The target was a bacterial methylmalonyl-CoA/ethylmalonyl-CoA epimerase.

Target sequence: MIKGIGHIGIFVSDIAAAVESLCKTFDLEMPAIKDVPERSMKVAVIPWGGAALELVEDYSKDGSVAHMVKERGSFIHHFCLVSDNIEADIAKLHDKGAQMATPEPVVGLRGKRIAFIKSGILDDVPIELSEP

Starting nanobody, numbered sequentially along the chain: QVQLVQSGGGLVQAGGSLRLSCAASVRDFRDYLMGWYRQAPGKQRELVADISSSGSTNYADSGKGRFTISRDNAKNTVYLQMNRLKPEDTAVYYCHAIDIYDLSDEAWGQGTQVTVSS

Computed backbone of the complex, before any changes:
Amino acid sequence: MIKGIGHIGIFVSDIAAAVESLCKTFDLEMPAIKDVPERSMKVAVIPWGGAALELVEDYSKDGSVAHMVKERGSFIHHFCLVSDNIEADIAKLHDKGAQMATPEPVVGLRGKRIAFIKSGILDDVPIELSEP
Amino acid sequence: QVQLVQSGGGLVQAGGSLRLSCAASVRDFRDYLMGWYRQAPGKQRELVADISSSGSTNYADSGKGRFTISRDNAKNTVYLQMNRLKPEDTAVYYCHAIDIYDLSDEAWGQGTQVTVSS
């Protein structure tokens, strides 16, 4: 069952500056910043009202995400829905005629199993399913 | 594995037009944000324009109003129409594809020289 919105994924150029700015402005607790060196990414999760902001910095040399953030500034990449049974929810989505961009769930940046739903439900906005 | 093959480019007088094309060998072209970047000598590679599978476009200021990006999802091809070219548009132009679900999955075309003479 889909339980609700888990997080909004946002790419940023400097995650330390971004978390400081958000947390100071809105009086939020400073999160830990997790390094994921196999992806050349840093991740921070800011819990907020039952959902979270997931901030991601791509520090790869000449990576496309780094270039996109340089040209566009910070941007919202996706939103995430929490599933208590990801295989069952994928099966229900298939019965509704949706398809997965991720054929099998994979481990995401937060160490949770995730799967992206193929675009078309909300134009080209990426929608993630994630285990809690 | 995405492969991108560019065509078009060349030498043109200021005020002229060129059309760049880029064909992608992919399983599902609609999974990709397609774009054009350029790099002038001694400068960093910069975005020119990009286009989503639904046709939403984003243009850099340098070419806004003169350049038009488009895509043909049936032909797995993205285009850049460049009008009213200026000497400042002289650069190597690169086609770019990035998977919208796995932003580390990207590819670049081989590059094509565009030279605008005064």

All structures and binding outcomes described here were computed predictions, not measurements.

In the first round, mutating the binder from D to E at position 31 lowered predicted affinity. D31, in CDR1, had formed a salt bridge with the target's K118, and the variant could not be placed reliably. Glutamate keeps the charge but is one carbon longer, so reach may have mattered.

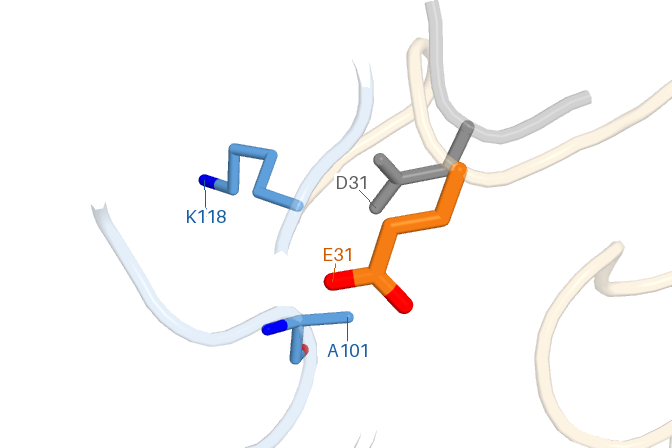
D to E at position 31 near target A101 and K118, with the old side chain gray, the new one orange and target residues blue. In every panel, a dashed line is a polar contact in that particular model; the text follows the consensus of the predictions, so the two can differ.

Upon mutating D to N at position 28, L to N at 33 and I to V at 98, the complex was predicted to form less readily. In CDR1, D28 had also paired with target K118, while L33 grazed target M68 and R72; I98, in CDR3, rested on target S64. No dependable binding arrangement emerged. Neutralizing D28 was a plausible cause, though the mutations were not separated.

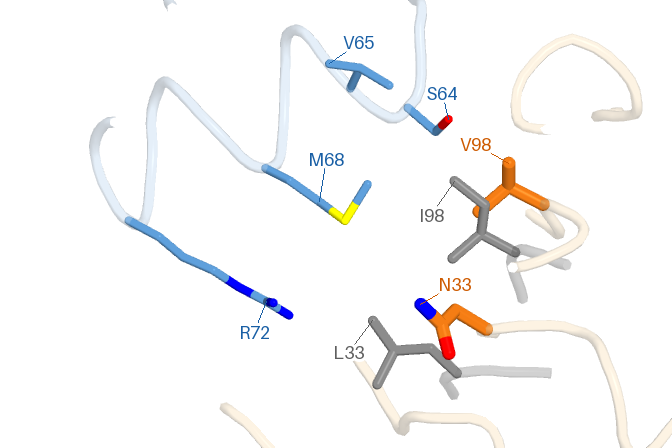
I to V at position 98 and L to N at 33, with target S64, V65, M68 and R72.

The next round set R to Y at position 30, S to G at 54 and L to P at 103 against the working design, and predicted binding favored the working design. R30 had only brushed target S119, but S54 in CDR2 hydrogen-bonded to target D124. L103 in CDR3 lay against target F11, V65 and H77, with its backbone bonded to target S64. Glycine lacks the hydroxyl and proline constrains the backbone, either of which might explain why the variant's placement was uncertain.

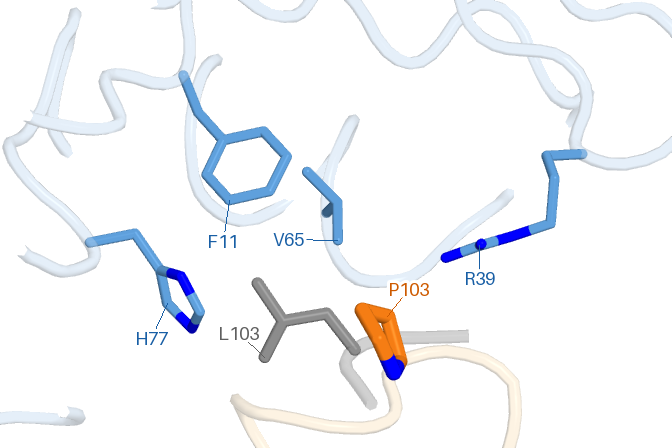
L to P at position 103, overlaid on the earlier design's pose, with target F11, R39, V65 and H77.

After L to P at position 33, S to T at 54 and Y to K at 101, predicted affinity stood below that of the working design, with no trustworthy pose. Beyond disturbing the contacts of L33 and S54, this removed a CDR3 ring that nestled against target A101, F116, K118 and P126 and hydrogen-bonded to target S119. Lysine probably suited that site poorly, bringing a like charge near K118.

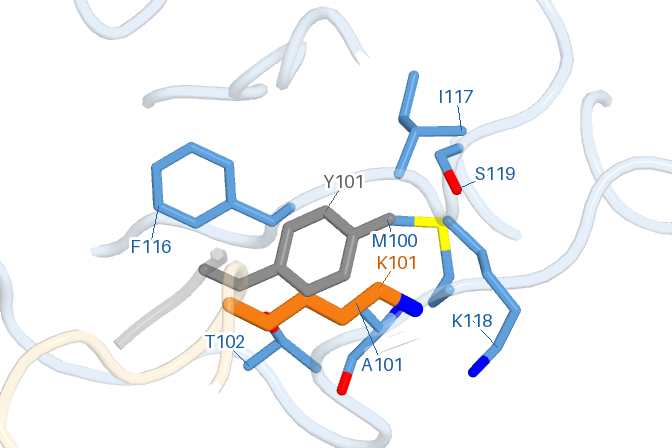
Y to K at position 101, overlaid on the earlier design's pose, with target residues including A101, F116, K118 and S119.

A lone mutation, L to A at position 103, reduced expected affinity and left the binder without a well-defined placement. Alanine is presumably too small to cover target F11, V65 and H77, which suggested that this patch needed hydrophobic bulk.

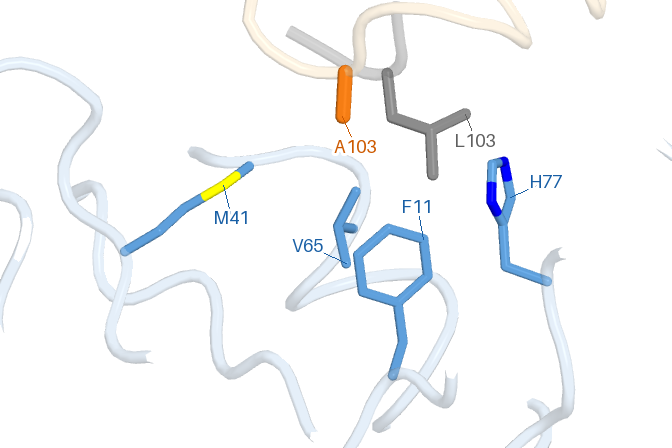
L to A at position 103, with target F11, M41, V65 and H77.

With D to N at position 31, Y to F at 101 and D to G at 102, the modelled complex formed less readily, and its geometry was unresolved. D102 had made no lasting contact. The other mutations removed the charge that met target K118 and the hydroxyl available to target S119, so lost polar pairing was a reasonable, if unproven, explanation.

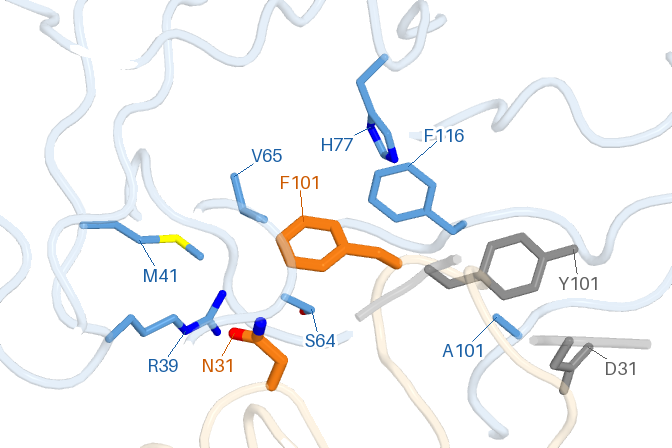
Y to F at position 101 and D to N at 31, with target residues including S64, H77, A101 and F116.

Comparing I to V at position 98 alone with the working design gave the variant a large advantage in predicted binding, and it became the working design. Valine still rested on target S64. Elsewhere, binder S53 gained a hydrogen bond to target D124, D102 a salt bridge to target R39, and L103 contact with target M68, although S52 stopped packing against D124. The smaller side chain may have let the loops settle better. Its failure in the second round thus pointed to the accompanying mutations.

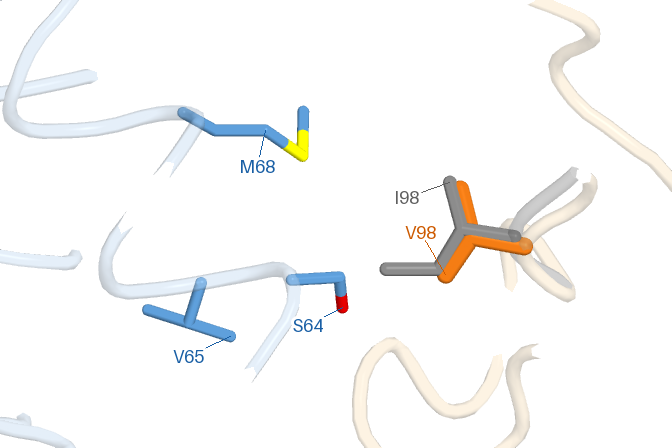
I to V at position 98, with target S64, V65 and M68.

Predicted affinity after S to T at position 52, D to N at 99 and E to D at 106 stood above that of the working design, and all three were carried forward. T52 kept the hydrogen bond to target D124 and added packing. The shorter D106, in CDR3, retained glutamate's packing and backbone bond at target S64 and also bonded its side chain. N99, like D99, had no consistent partner. The binder shifted, giving up the S53 bond, the D102 salt bridge and L103's backbone bond, so the gain could not be assigned to one mutation.

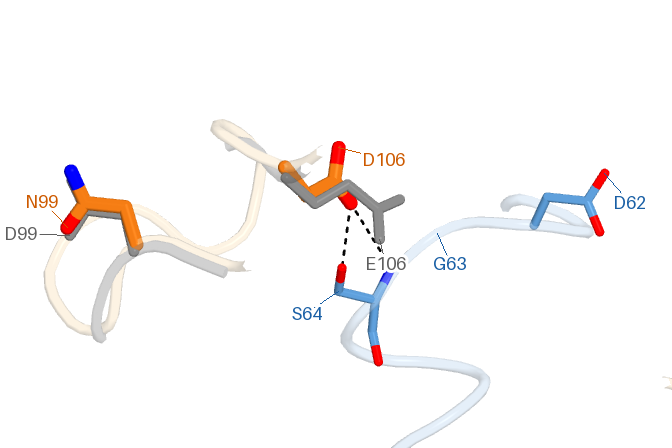
E to D at position 106 and D to N at 99, with target D62, G63 and S64.

Mutating A to Q at position 97 and Y to M at 101 sharply lowered predicted affinity, and no credible pose remained. A97 had only skimmed target S64, and glutamine may have crowded it. Methionine offered neither tyrosine's ring for target F116 nor its hydroxyl for S119, although position 101 was again not changed alone.

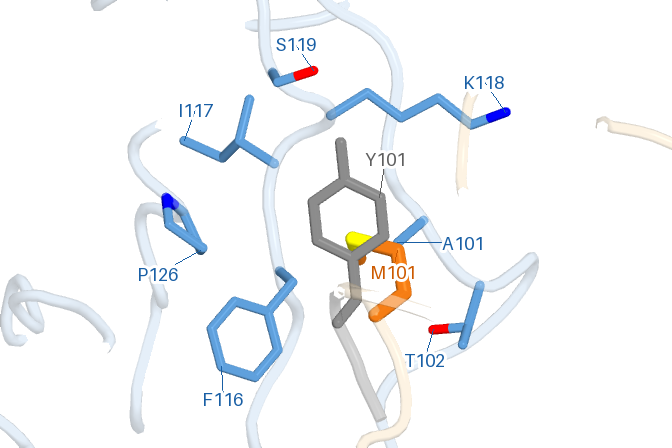
Y to M at position 101, overlaid on the earlier design's pose, with target residues including F116, K118, S119 and P126.

Upon R to N at position 30 and S to T at 104, the complex was expected to form more readily, and both mutations were kept. Position 30 had no stable contact before or after, while T104 newly grazed target R39 and M41. The pose moved, and the backbone of framework L47 gained a hydrogen bond to target E71. The mutated residues' own contacts explained little of the benefit.

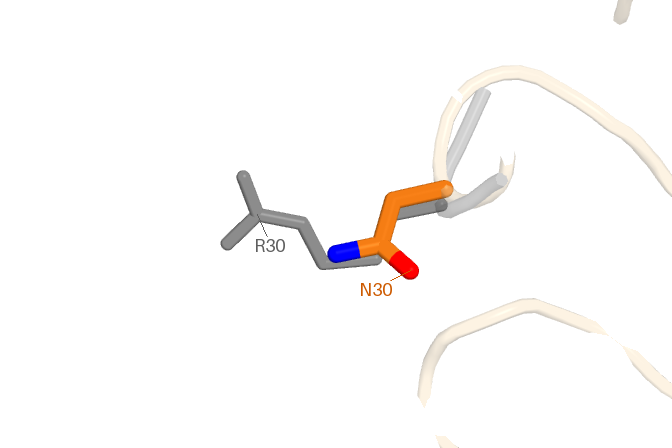
R to N at position 30, with no target residue close enough to be drawn.

When S to G at position 54 and D to E at 106 were weighed against the working design, predicted binding strongly favored the working design. G54 still reached target D124, through its backbone. E106 lay against target S64 but lost the hydrogen bonds aspartate had made there. Together with the eighth round, this suggested that the shorter acid fitted better, though glycine may have contributed.

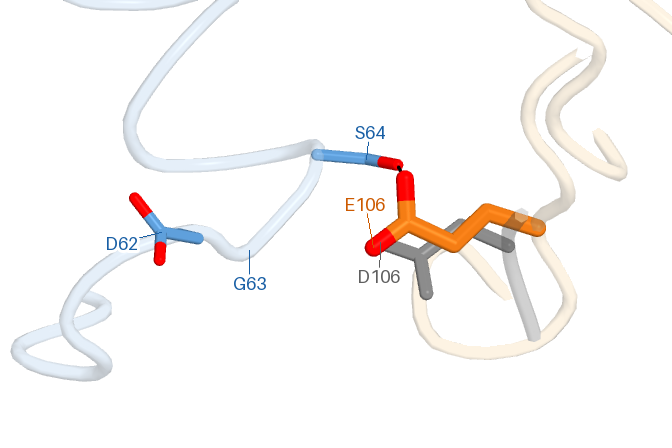
D to E at position 106, with target D62, G63 and S64.

After L to V at position 33 and I to D at 100, modelled affinity stood far below that of the working design. V33 lost the light contact with target M68 and R72. D100 kept isoleucine's backbone bond to target H77 and added another, and binder H96 met target S64, but the L47 bond to target E71 disappeared. The cost of partly burying a charge near target D124 may have outweighed the extra hydrogen bond.

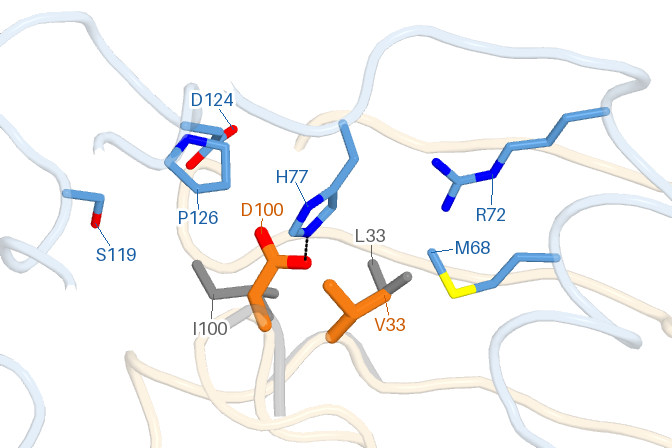
I to D at position 100 and L to V at 33, with target residues including M68, R72, H77 and D124.

Mutating D to Y at position 28, S to G at 53 and L to D at 103 lowered predicted affinity. The binder adopted a different pose. Y28 traded the K118 salt bridge for packing on target D62 and G63, and G53 lost faint contact with target S119 and D124. D103 left the F11 patch for target A101, K118 and S119, consistent with a charge being unwelcome on a largely hydrophobic surface.

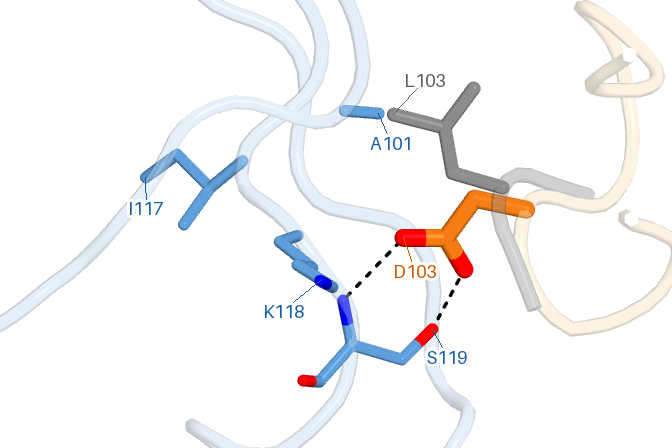
L to D at position 103, with the old binder overlaid on the new pose and target A101, I117, K118 and S119.

With D to A at position 50 alone, the complex was predicted to form much less readily. This CDR2 aspartate had begun in a salt bridge with target R72 but by now only grazed it. Alanine made no lasting contact, and the L47 bond to target E71 was lost. So large a penalty suggested that the charge still mattered at a distance, or that D50 supported the binder's shape.

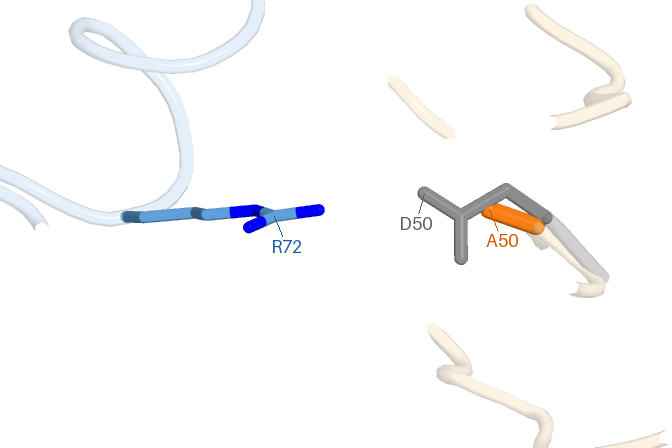
D to A at position 50, with target R72.

N to W at position 99 against the working design gave a near tie in predicted binding, and the mutation was not kept. Unlike asparagine, tryptophan reached target A101 and T102. Binder L33 and L103 also gained packing on target M68, and L103 on target F75. However, Q44 lost its bond to target K70, L47 its bond to target E71, and V98 its contact with target S64. Gains and losses apparently cancelled.

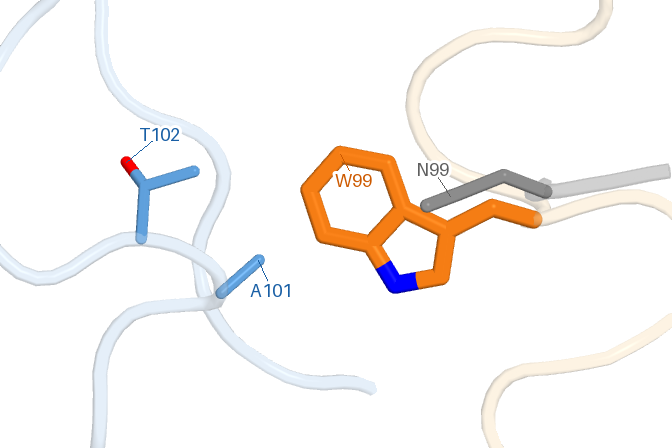
N to W at position 99, with target A101 and T102.

The best design overall came from the tenth round and carried N30, T52, V98, N99, T104 and D106. It was predicted to bind far better than the starting nanobody, with a confidently modelled interface.

Final sequence: QVQLVQSGGGLVQAGGSLRLSCAASVRDFNDYLMGWYRQAPGKQRELVADITSSGSTNYADSGKGRFTISRDNAKNTVYLQMNRLKPEDTAVYYCHAVNIYDLTDDAWGQGTQVTVSS

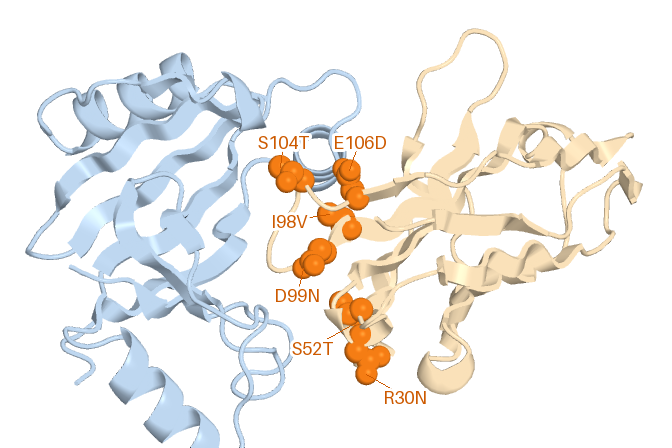
The final complex, with the target pale blue, the binder pale orange and side chains differing from the start as orange spheres.

For this target, the predictions favored a CDR3 with tyrosine at 101 against target A101, F116, K118 and S119, and leucine at 103 on target F11, V65 and H77. Around target S64 they preferred compact side chains, V98 and probably D106. Binder acids faced target bases: D28 and D31 at K118, D102 at R39, and D50 near R72. The small hydroxyl residues T52 and S54 met target D124, while framework Y37, Q44, R45, L47 and W108 lined target H67, K70 and E71.

The clearest changes to avoid, each predicted to weaken binding on its own, were lengthening D31, shrinking L103 and replacing D50 with alanine. Combined mutations also argued, less directly, against replacing Y101 or placing an acid at 100 or 103. Extra bulk at 99 was tolerated but brought no predicted gain.